Interviewer: The target is an ACT domain-containing protein from Bacillaceae. How can an antibody Fv satisfy both the greasy side chains and the backbone hydrogen-bonding groups of its strands, while also fitting a neighbouring helix?

Target: MPAHPNTAKVEISDANGSLELIGISIGGGKIEITELNGFELRLRGNHPAILVVHNDRYGTIAAVANVLAKFAINIGHMEVARKDVGQEALMTIEVDQNIDPAVLSELETLPNIIQVTQIAE

Starting binder: VH: QVQLVQSGAEVKKPGSSVKVSCKASGGSSKIGNIGWVRQAPGQGLEWVGSVNPNYGTTNYARKFQGRVTITADKSSNIAYMELTSLRFEDTAVYYCARQHLGITLGEVPQPHIVLAVWGQGTTVTVSS VL: QSALTQPPSASGSPGQSVTISCTGTYNDVGYKLVVSWYQQHAGKVPKLMIFENNNRPSGVPDRFSGSKSGNTASLTVSGLQAEDEADYYCSSAEGDEIIMVFGGGTKLTVL

Backbone model:
């Protein structure tokens, strides 16, 4: 299928190349996030979200959901993408509001969590 | 409730090195992402750099590039900041803090860093 | 340019409101100022008061509020109290780099 006709890539990378986040401009000052560290995703940015890179292991998704429930955070949409079985996976979680640093801290310290990134409006 | 406990005060000579530790305790005790900030006497805050212990990756402020090494040991849940070739102006309190990355979506995605839980600070004095 | 400019001092009497400014010089098209605010009492560790321009962490009193207009962020302390006397620092990133820059700090005095 052809690329989106008005697509322009916008990129964030850290100095060590360990974080690559790619968005596309979809017009009207809006960005859709399409890639994190080679993972494909589709995050439109009309709601706050968190991006959770984790080892693809039993119970990891449940552990993240439990922390969010503990802090009474409603999940509006959740998507999981993985590269290969037993490797890294990405949770994309849309939420109703920007996440308190205390919650981010608890998520980041769960077993098998590699990186948590907050997407703010 | 997670806390960050830092190593004790150090007195060093010019040209030497210092290595400050930062250990997570309480709560989960897992170290997490750690940023380092210093404050010279009577001066403001200055970000030094950070480490992601899961990837072992670092970011350093340009001023410290080449003199600082920030590491983390996941097995002990201790992060370290080592500063070499010490000068008198490196005299400061050195803080570790839990570091969180956010991305703001506007017309251009923009990263930003938030420092939430802070260690108590380690005084490093460089004197003859 | 990535410097953050704060006034060196601010003051107010108990019960008044005080606003501390933080002006960035990074003005490339499409980039926006995103600021956090830290409070530091004399001899104490810094404490996060505001993140992402206007969000309060749990436990920060609602008399602390943040706002942004153009390239200037503001911290407003309403109902000023004696314990609000402290140094206040804003912070932001530089463009698309994952780094942190602090403003020079503002000493808030409660008269």
């Amino acid at each position: 299928m052809p690329a989106h006709p008005n697509t322009a890539k916008v990129e964030i990378s850290d100095a060590n190349g360990s974080l690559e986040l790619i968005g596309i401009s979809i017009g009207g000052g809006k960005i859709e996030i399409t890639e994190l560290n080679g993972f494909e995703l589709r995050l439109r940015g009309n709601h706050p979200a968190i991006l959770v890179v984790h080892n693809d292991r039993y119970g990891t998704i449940a552990a993240v959901a439990n922390v969010l429930a503990k802090f009474a955070i409603n999940i509006g949409h959740m998507e999981v993408a993985r590269k290969d079985v037993g490797q890294e996976a990405l949770m994309t979680i849309e939420v109703d509001q920007n996440i308190d640093p205390a919650v981010l801290s608890e998520l980041e310290t769960l077993p098998n969590i590699i990186q948590v990134t907050q997407i703010a409006e | 409730q997670v806390q960050l406990v830092q190593s004790g005060a150090e007195v060093k000579k010019p040209g030497s090195s210092v290595k400050v530790s930062c250990k997570a305790s309480g709560g989960s005790s897992k170290i997490g992402n750690i940023g380092w900030v210093r404050q010279a006497p009577g001066q403001g805050l200055e970000w030094v750099g950070s480490v992601n212990p899961n990837y072992g990756t670092t970011n350093y402020a340009r001023k410290f590039q080449g003199r600082v090494t920030i590491t983390a040991d996941k097995s002990s849940n201790i992060a370290y900041m080592e500063l070499t070739s010490l000068r008198f102006e490196d005299t400061a309190v050195y803080y570790c803090a839990r570091q969180h990355l956010g991305i703001t979506l506007g017309e251009v995605p923009q990263p930003h860093i938030v420092l939430a839980v802070w260690g108590q600070g380690t005084t490093v004095t460089v004197s003859s | 340019q990535s410097a953050l400019t704060q006034p060196p001092s601010a003051s107010g009497s108990p019960g008044q409101s005080v606003t501390i400014s933080c002006t960035g010089t990074y003005n490339d098209v499409g980039y926006k100022l995103v600021v956090s605010w830290y409070q530091q009492h004399a001899g104490k560790v810094p404490k996060l008061m505001i993140f992402e321009n206007n969000n309060r962490p749990s436990g920060v009193p609602d008399r602390f509020s943040g706002s942004k207009s153009g390239n200037t962020a503001s911290l407003t302390v309403s109902g000023l109290q004696a314990e609000d006397e402290a140094d206040y620092y804003c912070s932001s990133a530089e463009g698309d780099e994952i780094i942190m820059v602090f403003g020079g700090g503002t000493k808030l005095t409660v008269l």

Designer: HC and LC mark the binder's heavy and light chains, each numbered sequentially. All structures and outcomes here are computed predictions about the interface, not measurements.

Interviewer: The first trial puts arginine in place of HC Thr58, methionine in place of HC Ala116 and leucine in place of LC Ile98. The originals respectively hydrogen-bond through the backbone to target Asn16, graze Pro101 and pack on Asp14. Is binding expected to be worse?

Designer: Yes, it is predicted to be worse than the reference, our best design so far. Leucine keeps its contact and methionine packs on target Pro101 and Ala102, but arginine loses the Asn16 bond, which may outweigh that gain.

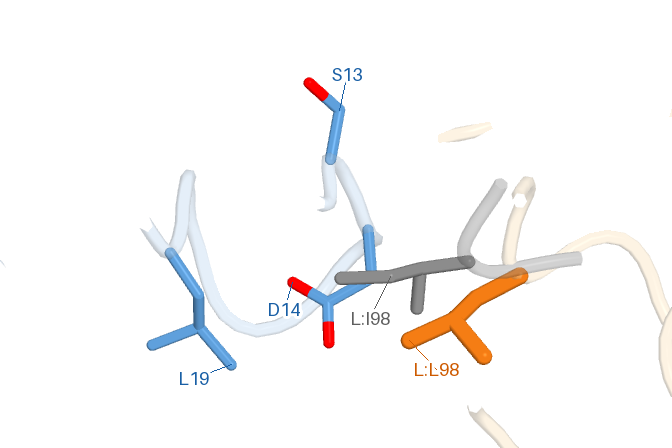
Leucine in place of LC Ile98 near target Asp14, with old side chains gray, new ones orange and target residues blue. The close-ups each come from a single predicted structure, whose polar contacts are dashed; a bond that most other predictions lack is treated as absent in the text.

Interviewer: Next come tyrosine in place of HC Gly102, histidine in place of HC Leu105 and valine in place of LC Phe51. The glycine grazes target Gln118, the leucine packs on Ile33 and Ile119, and the phenylalanine on Pro101. Is weaker binding predicted?

Designer: Yes, weaker binding is predicted. Tyrosine packs on target Leu104 and Gln118, but valine hardly reaches Pro101. Histidine keeps leucine's contacts, though its polar ring may suit isoleucines poorly.

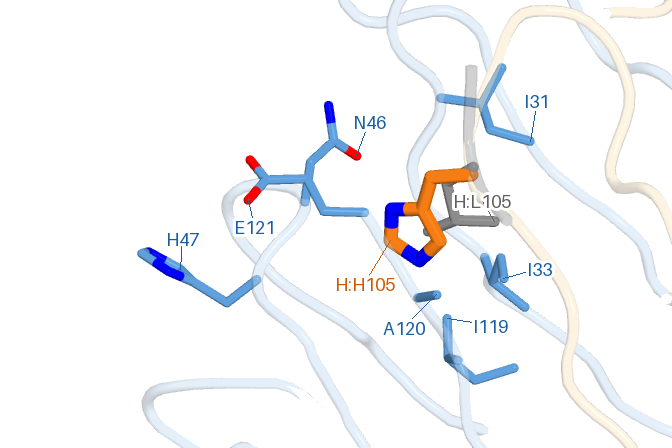
Histidine in place of HC Leu105, near target Ile33 and Ile119.

Interviewer: Take proline in place of HC Gly102, threonine in place of HC Ile103 and leucine in place of HC Pro111. Ile103 packs on target Ile12, Thr117 and Ile119 and pairs backbones with Gln118 and Ala120; Pro111 touches Ile12. How does this rank?

Designer: Far below the reference, with no reliable binding pose predicted. There are no contacts to interpret, but moving prolines might distort this loop, CDR-H3.

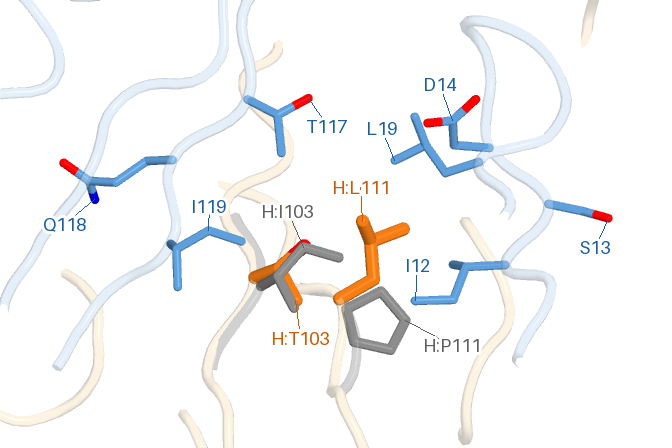
Threonine in place of HC Ile103 and leucine in place of HC Pro111, near target Ile12 and Ile119.

Interviewer: Consider glycine in place of HC Thr57, phenylalanine in place of HC Gly102 and phenylalanine in place of LC Ser58. The threonine packs on target Ser18, and the serine's backbone bonds to Asp100. Is this expected to bind worse?

Designer: No, it is predicted to bind better, and it becomes the reference. Glycine gives up its contact. HC Phe102 packs on target Leu104 and Gln118, and LC Phe58 on Phe71, Asp100 and Val103. Added burial may help, although tyrosine made the same contacts at HC 102 in a losing combination.

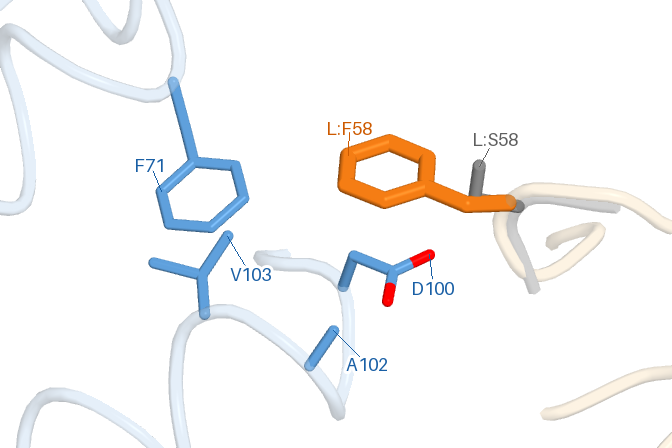
Phenylalanine in place of LC Ser58, near target Phe71, Asp100 and Val103.

Interviewer: Is weaker binding expected with arginine in place of LC Lys32, which has no lasting target contact?

Designer: No, comparable binding is expected, so lysine stays. Arginine keeps the charge and finds no steady partner either.

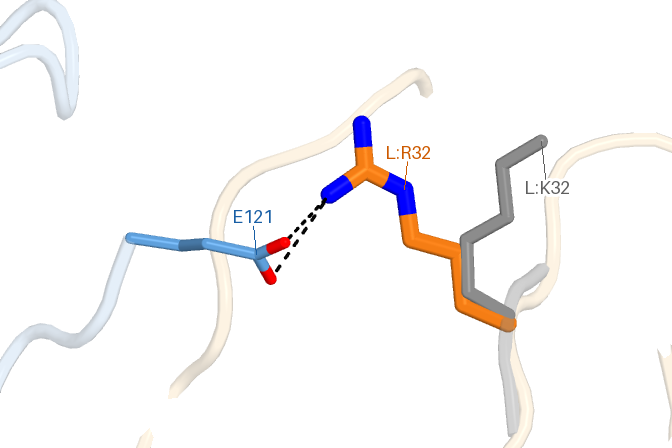
Arginine in place of LC Lys32, with target Glu121.

Interviewer: Now aspartate in place of HC Ser28, glycine in place of HC Val114 and glycine in place of LC Asp96. The serine hydrogen-bonds to target Thr109, the valine brushes Pro101, and Asp96 brushes Glu11 and Ile12. Where does this rank?

Designer: Far below the reference in predicted binding. Both HC positions lose contact, and LC Gly96 only skims target Ile12. The lost hydrogen bond may matter, and two glycines could loosen the loops.

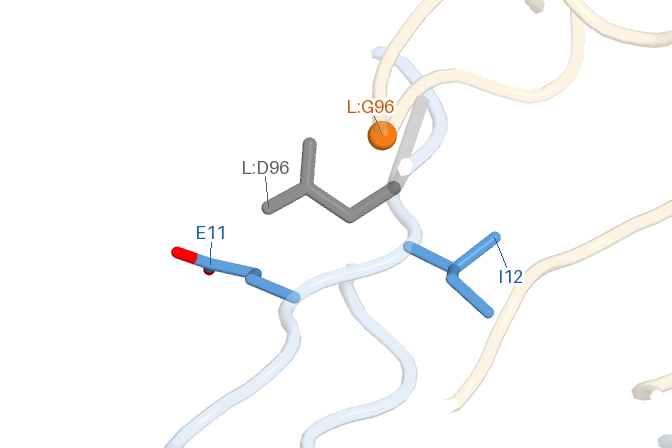
Glycine in place of LC Asp96, near target Glu11 and Ile12.

Interviewer: Another trial has leucine in place of HC Lys30, serine in place of HC Asn52 and threonine in place of HC Pro111. The lysine packs on target Thr109 and bonds to Leu110's backbone, the asparagine grazes Ile114 and Gln115, and the proline touches Ile12. Is binding predicted to suffer?

Designer: Yes, it is expected to be worse than the reference. Leucine and threonine keep the packing, but serine makes no steady contact. Leucine's side chain cannot donate lysine's hydrogen bond, one plausible cost.

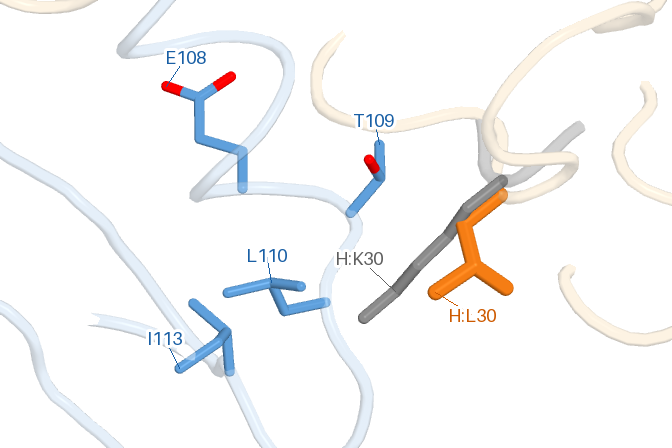
Leucine in place of HC Lys30, near target Thr109 and Leu110.

Interviewer: Is weaker binding predicted with threonine in place of HC Arg98, which hydrogen-bonds to target Ser105?

Designer: No, better binding is predicted, and this is the new reference. Threonine both bonds to and packs on target Ser105, while HC Ser28 gains packing on Thr109 and Leu110. Two hydrogen bonds elsewhere disappear, but the shorter side chain probably lets the helix sit closer.

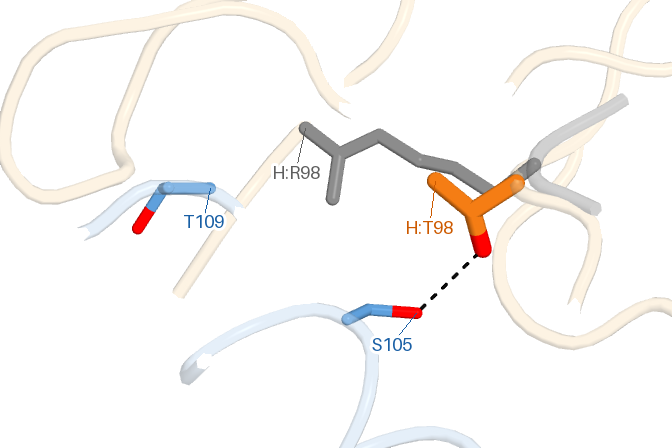
Threonine in place of HC Arg98, near target Ser105 and Thr109.

Interviewer: How would you rank threonine in place of HC Ile103, phenylalanine in place of HC Val108 and leucine in place of LC Asn55? The isoleucine packs on target Ile12, Leu21, Thr117 and Ile119, the valine grazes Ile31, and the asparagine bonds to Asn98.

Designer: Below the reference, by prediction. Threonine keeps the backbone pairing but packs only on target Ile12, suggesting it is too small and polar here. Phenylalanine finds no steady partner, and leucine touches Asn98 without bonding.

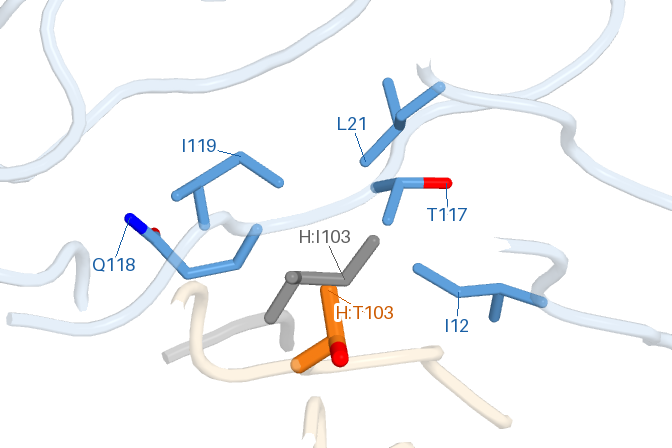
Threonine in place of HC Ile103, near target Ile12, Leu21 and Ile119.

Interviewer: Then serine in place of HC Tyr55, isoleucine in place of HC Gly106 and serine in place of LC Asn55. The tyrosine packs on target Ser18, Ile114 and Gln115 and bonds to Asn37; the glycine skims Gly29 through Ile31; the asparagine bonds to Asn98. Is this expected to bind worse?

Designer: Yes, worse is predicted. LC Ser55 keeps the bond and isoleucine still only skims the surface. HC Ser55 loses all the ring's contacts, the likeliest cause.

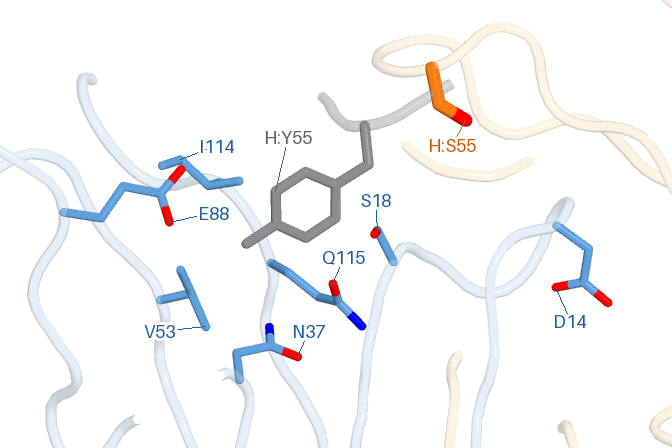
Serine in place of HC Tyr55, near target Ser18, Asn37 and Ile114.

Interviewer: LC Phe58 packs on target Asp100 and bonds to it through the backbone. With serine back in place of Phe58, is weaker binding expected?

Designer: No, comparable binding is expected, and phenylalanine stays. The backbone bond survives, so the ring seems dispensable. The earlier gain probably owes more to the HC substitutions.

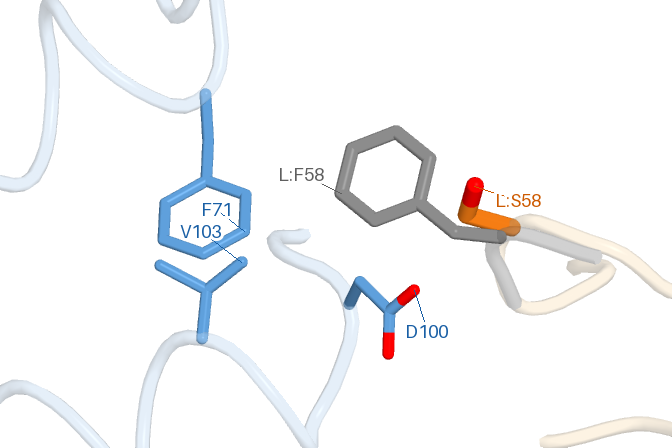
Serine in place of LC Phe58, near target Asp100.

Interviewer: Consider asparagine in place of HC Ser28, tyrosine in place of HC His100 and arginine in place of HC Leu101. The serine contacts target Thr109 and Leu110, and the histidine lies along Pro101, Leu104, Ser105 and Glu108. The leucine packs on Thr117 and pairs backbones with Gln118. How does this rank?

Designer: Below the reference in the prediction. Arginine adds contact with target Leu19, and asparagine bonds to Thr109 but sheds packing. Tyrosine loses Glu108 and histidine's bonds to the helix backbone, while HC Ser29 and Lys30 also lose bonds there. A poorer helix fit may be responsible.

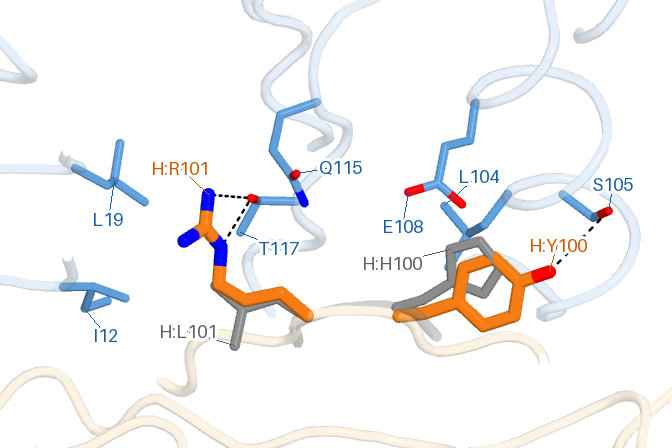
Tyrosine in place of HC His100 and arginine in place of HC Leu101, near target Ser105 and Thr117.

Interviewer: With arginine in place of HC Gly106, which skims target Gly29 through Ile31, is the design predicted to bind worse?

Designer: No, it is predicted to bind about the same, so glycine stays. Arginine packs on target Glu121 and bonds to its backbone, but losses around Thr109 and Leu110 may offset that.

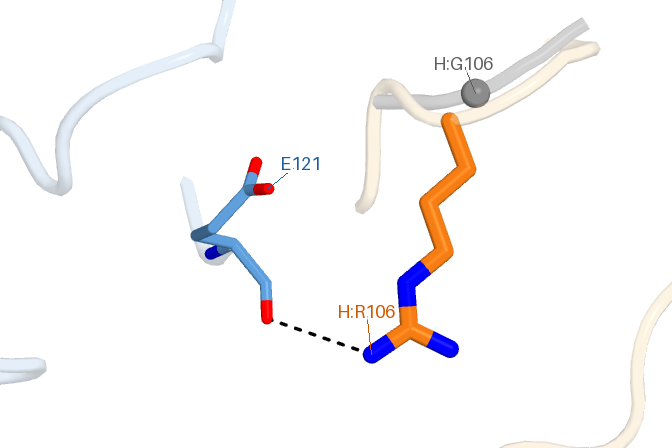
Arginine in place of HC Gly106, near target Glu121.

Interviewer: Next are histidine in place of HC Asn59, lysine in place of HC Glu107 and leucine in place of LC Phe58. The originals respectively graze target Asp14 and Ala15, pack on Gly29, and contact Asp100. Is weaker binding expected?

Designer: No, comparable binding is predicted, and the reference stands. Histidine bonds to target Asp14, lysine merely brushes Ile31, and leucine preserves the Asp100 contacts. Gains and losses may cancel.

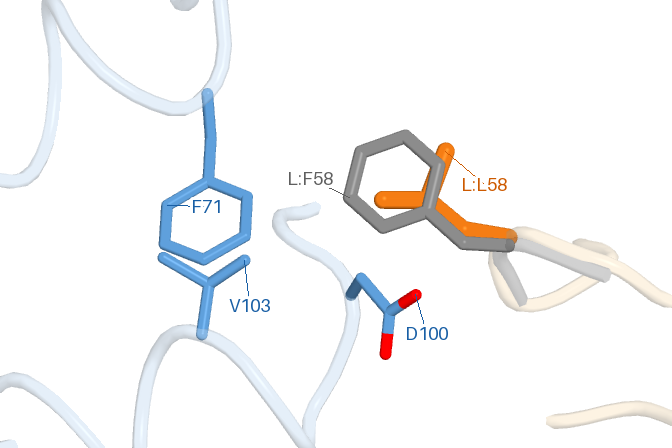
Leucine in place of LC Phe58, near target Asp100.

Interviewer: How would you rank serine in place of HC Gly57, leucine in place of HC Pro109 and glutamate in place of LC Asn55? The glycine grazes target Asp14, Asn16 and Ser18, the proline packs on Val10, Ile12, Leu21 and Ile31, and the asparagine bonds to Asn98.

Designer: Above the reference in predicted binding, so all three carry forward. Serine packs on target Asn16 and bonds to Ser18, leucine extends the hydrophobic contact to Ile33, and glutamate adds packing to the Asn98 bond. Each seems to match its surroundings, but their shares are unknown.

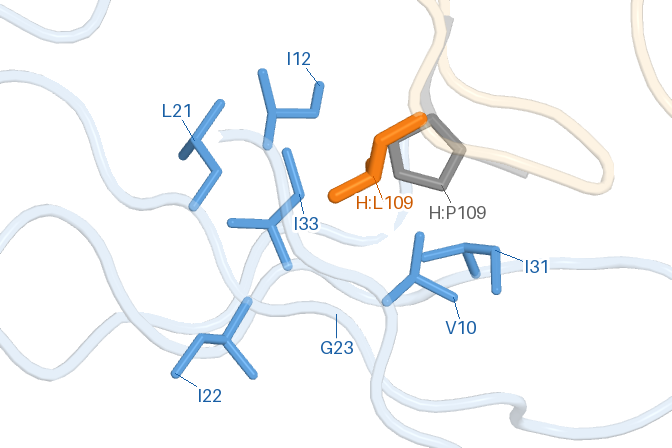
Leucine in place of HC Pro109, near target Val10, Ile12, Leu21, Ile31 and Ile33.

Interviewer: Take asparagine in place of HC Ser28, threonine in place of HC Ser57 and arginine in place of HC Leu101, the originals contacting the target as just described. Is this predicted to bind worse?

Designer: Yes, it is expected to be worse. Arginine gains a salt bridge to target Asp14 and several hydrogen bonds, threonine shifts to Ala15, and asparagine still contacts Thr109 and Leu110. Yet HC Ser29 and Lys30 again lose bonds to the helix, which the new polar contacts apparently cannot repay.

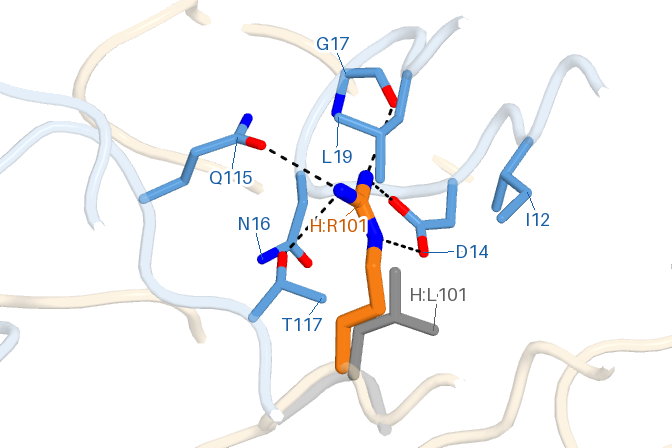
Arginine in place of HC Leu101, near target Asp14, Gln115 and Thr117.

Interviewer: Which design is best overall?

Designer: The one carrying HC Ser57, Thr98, Phe102 and Leu109 with LC Glu55 and Phe58. Its interface is confidently modelled, and it is predicted to bind far better than the start.

Final binder: VH: QVQLVQSGAEVKKPGSSVKVSCKASGGSSKIGNIGWVRQAPGQGLEWVGSVNPNYGSTNYARKFQGRVTITADKSSNIAYMELTSLRFEDTAVYYCATQHLFITLGEVLQPHIVLAVWGQGTTVTVSS VL: QSALTQPPSASGSPGQSVTISCTGTYNDVGYKLVVSWYQQHAGKVPKLMIFENNERPFGVPDRFSGSKSGNTASLTVSGLQAEDEADYYCSSAEGDEIIMVFGGGTKLTVL

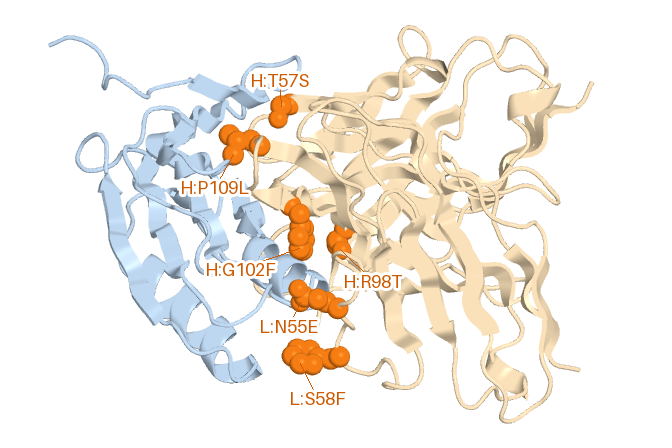
The final complex, with the target pale blue, the binder pale orange and changed side chains as orange spheres.

Interviewer: What does this target want from a binder?

Designer: The predictions favor a CDR-H3 that pairs its backbone with target Gln118 and Ala120, while HC Ile103, Leu105 and Leu109 cover the hydrophobic patch around target Ile12, Leu21, Ile31 and Ile33. Against the helix, they favor compact, polar HC Thr98, hydrogen bonds from HC Ser28, Ser29, Lys30 and His100, and ring packing from HC Phe102 and LC Phe51. Aromatic HC Tyr55 covers target Ile114, while HC Ser57 and LC Glu55 supply polar contacts. LC 58 tolerates varied side chains.

They disfavor combinations that put polar residues on the hydrophobic patch, remove HC Pro111, strip away contacting rings or trade helix bonds for new ones elsewhere. Most substitutions come in groups, so the clearest single gain is threonine in place of HC Arg98.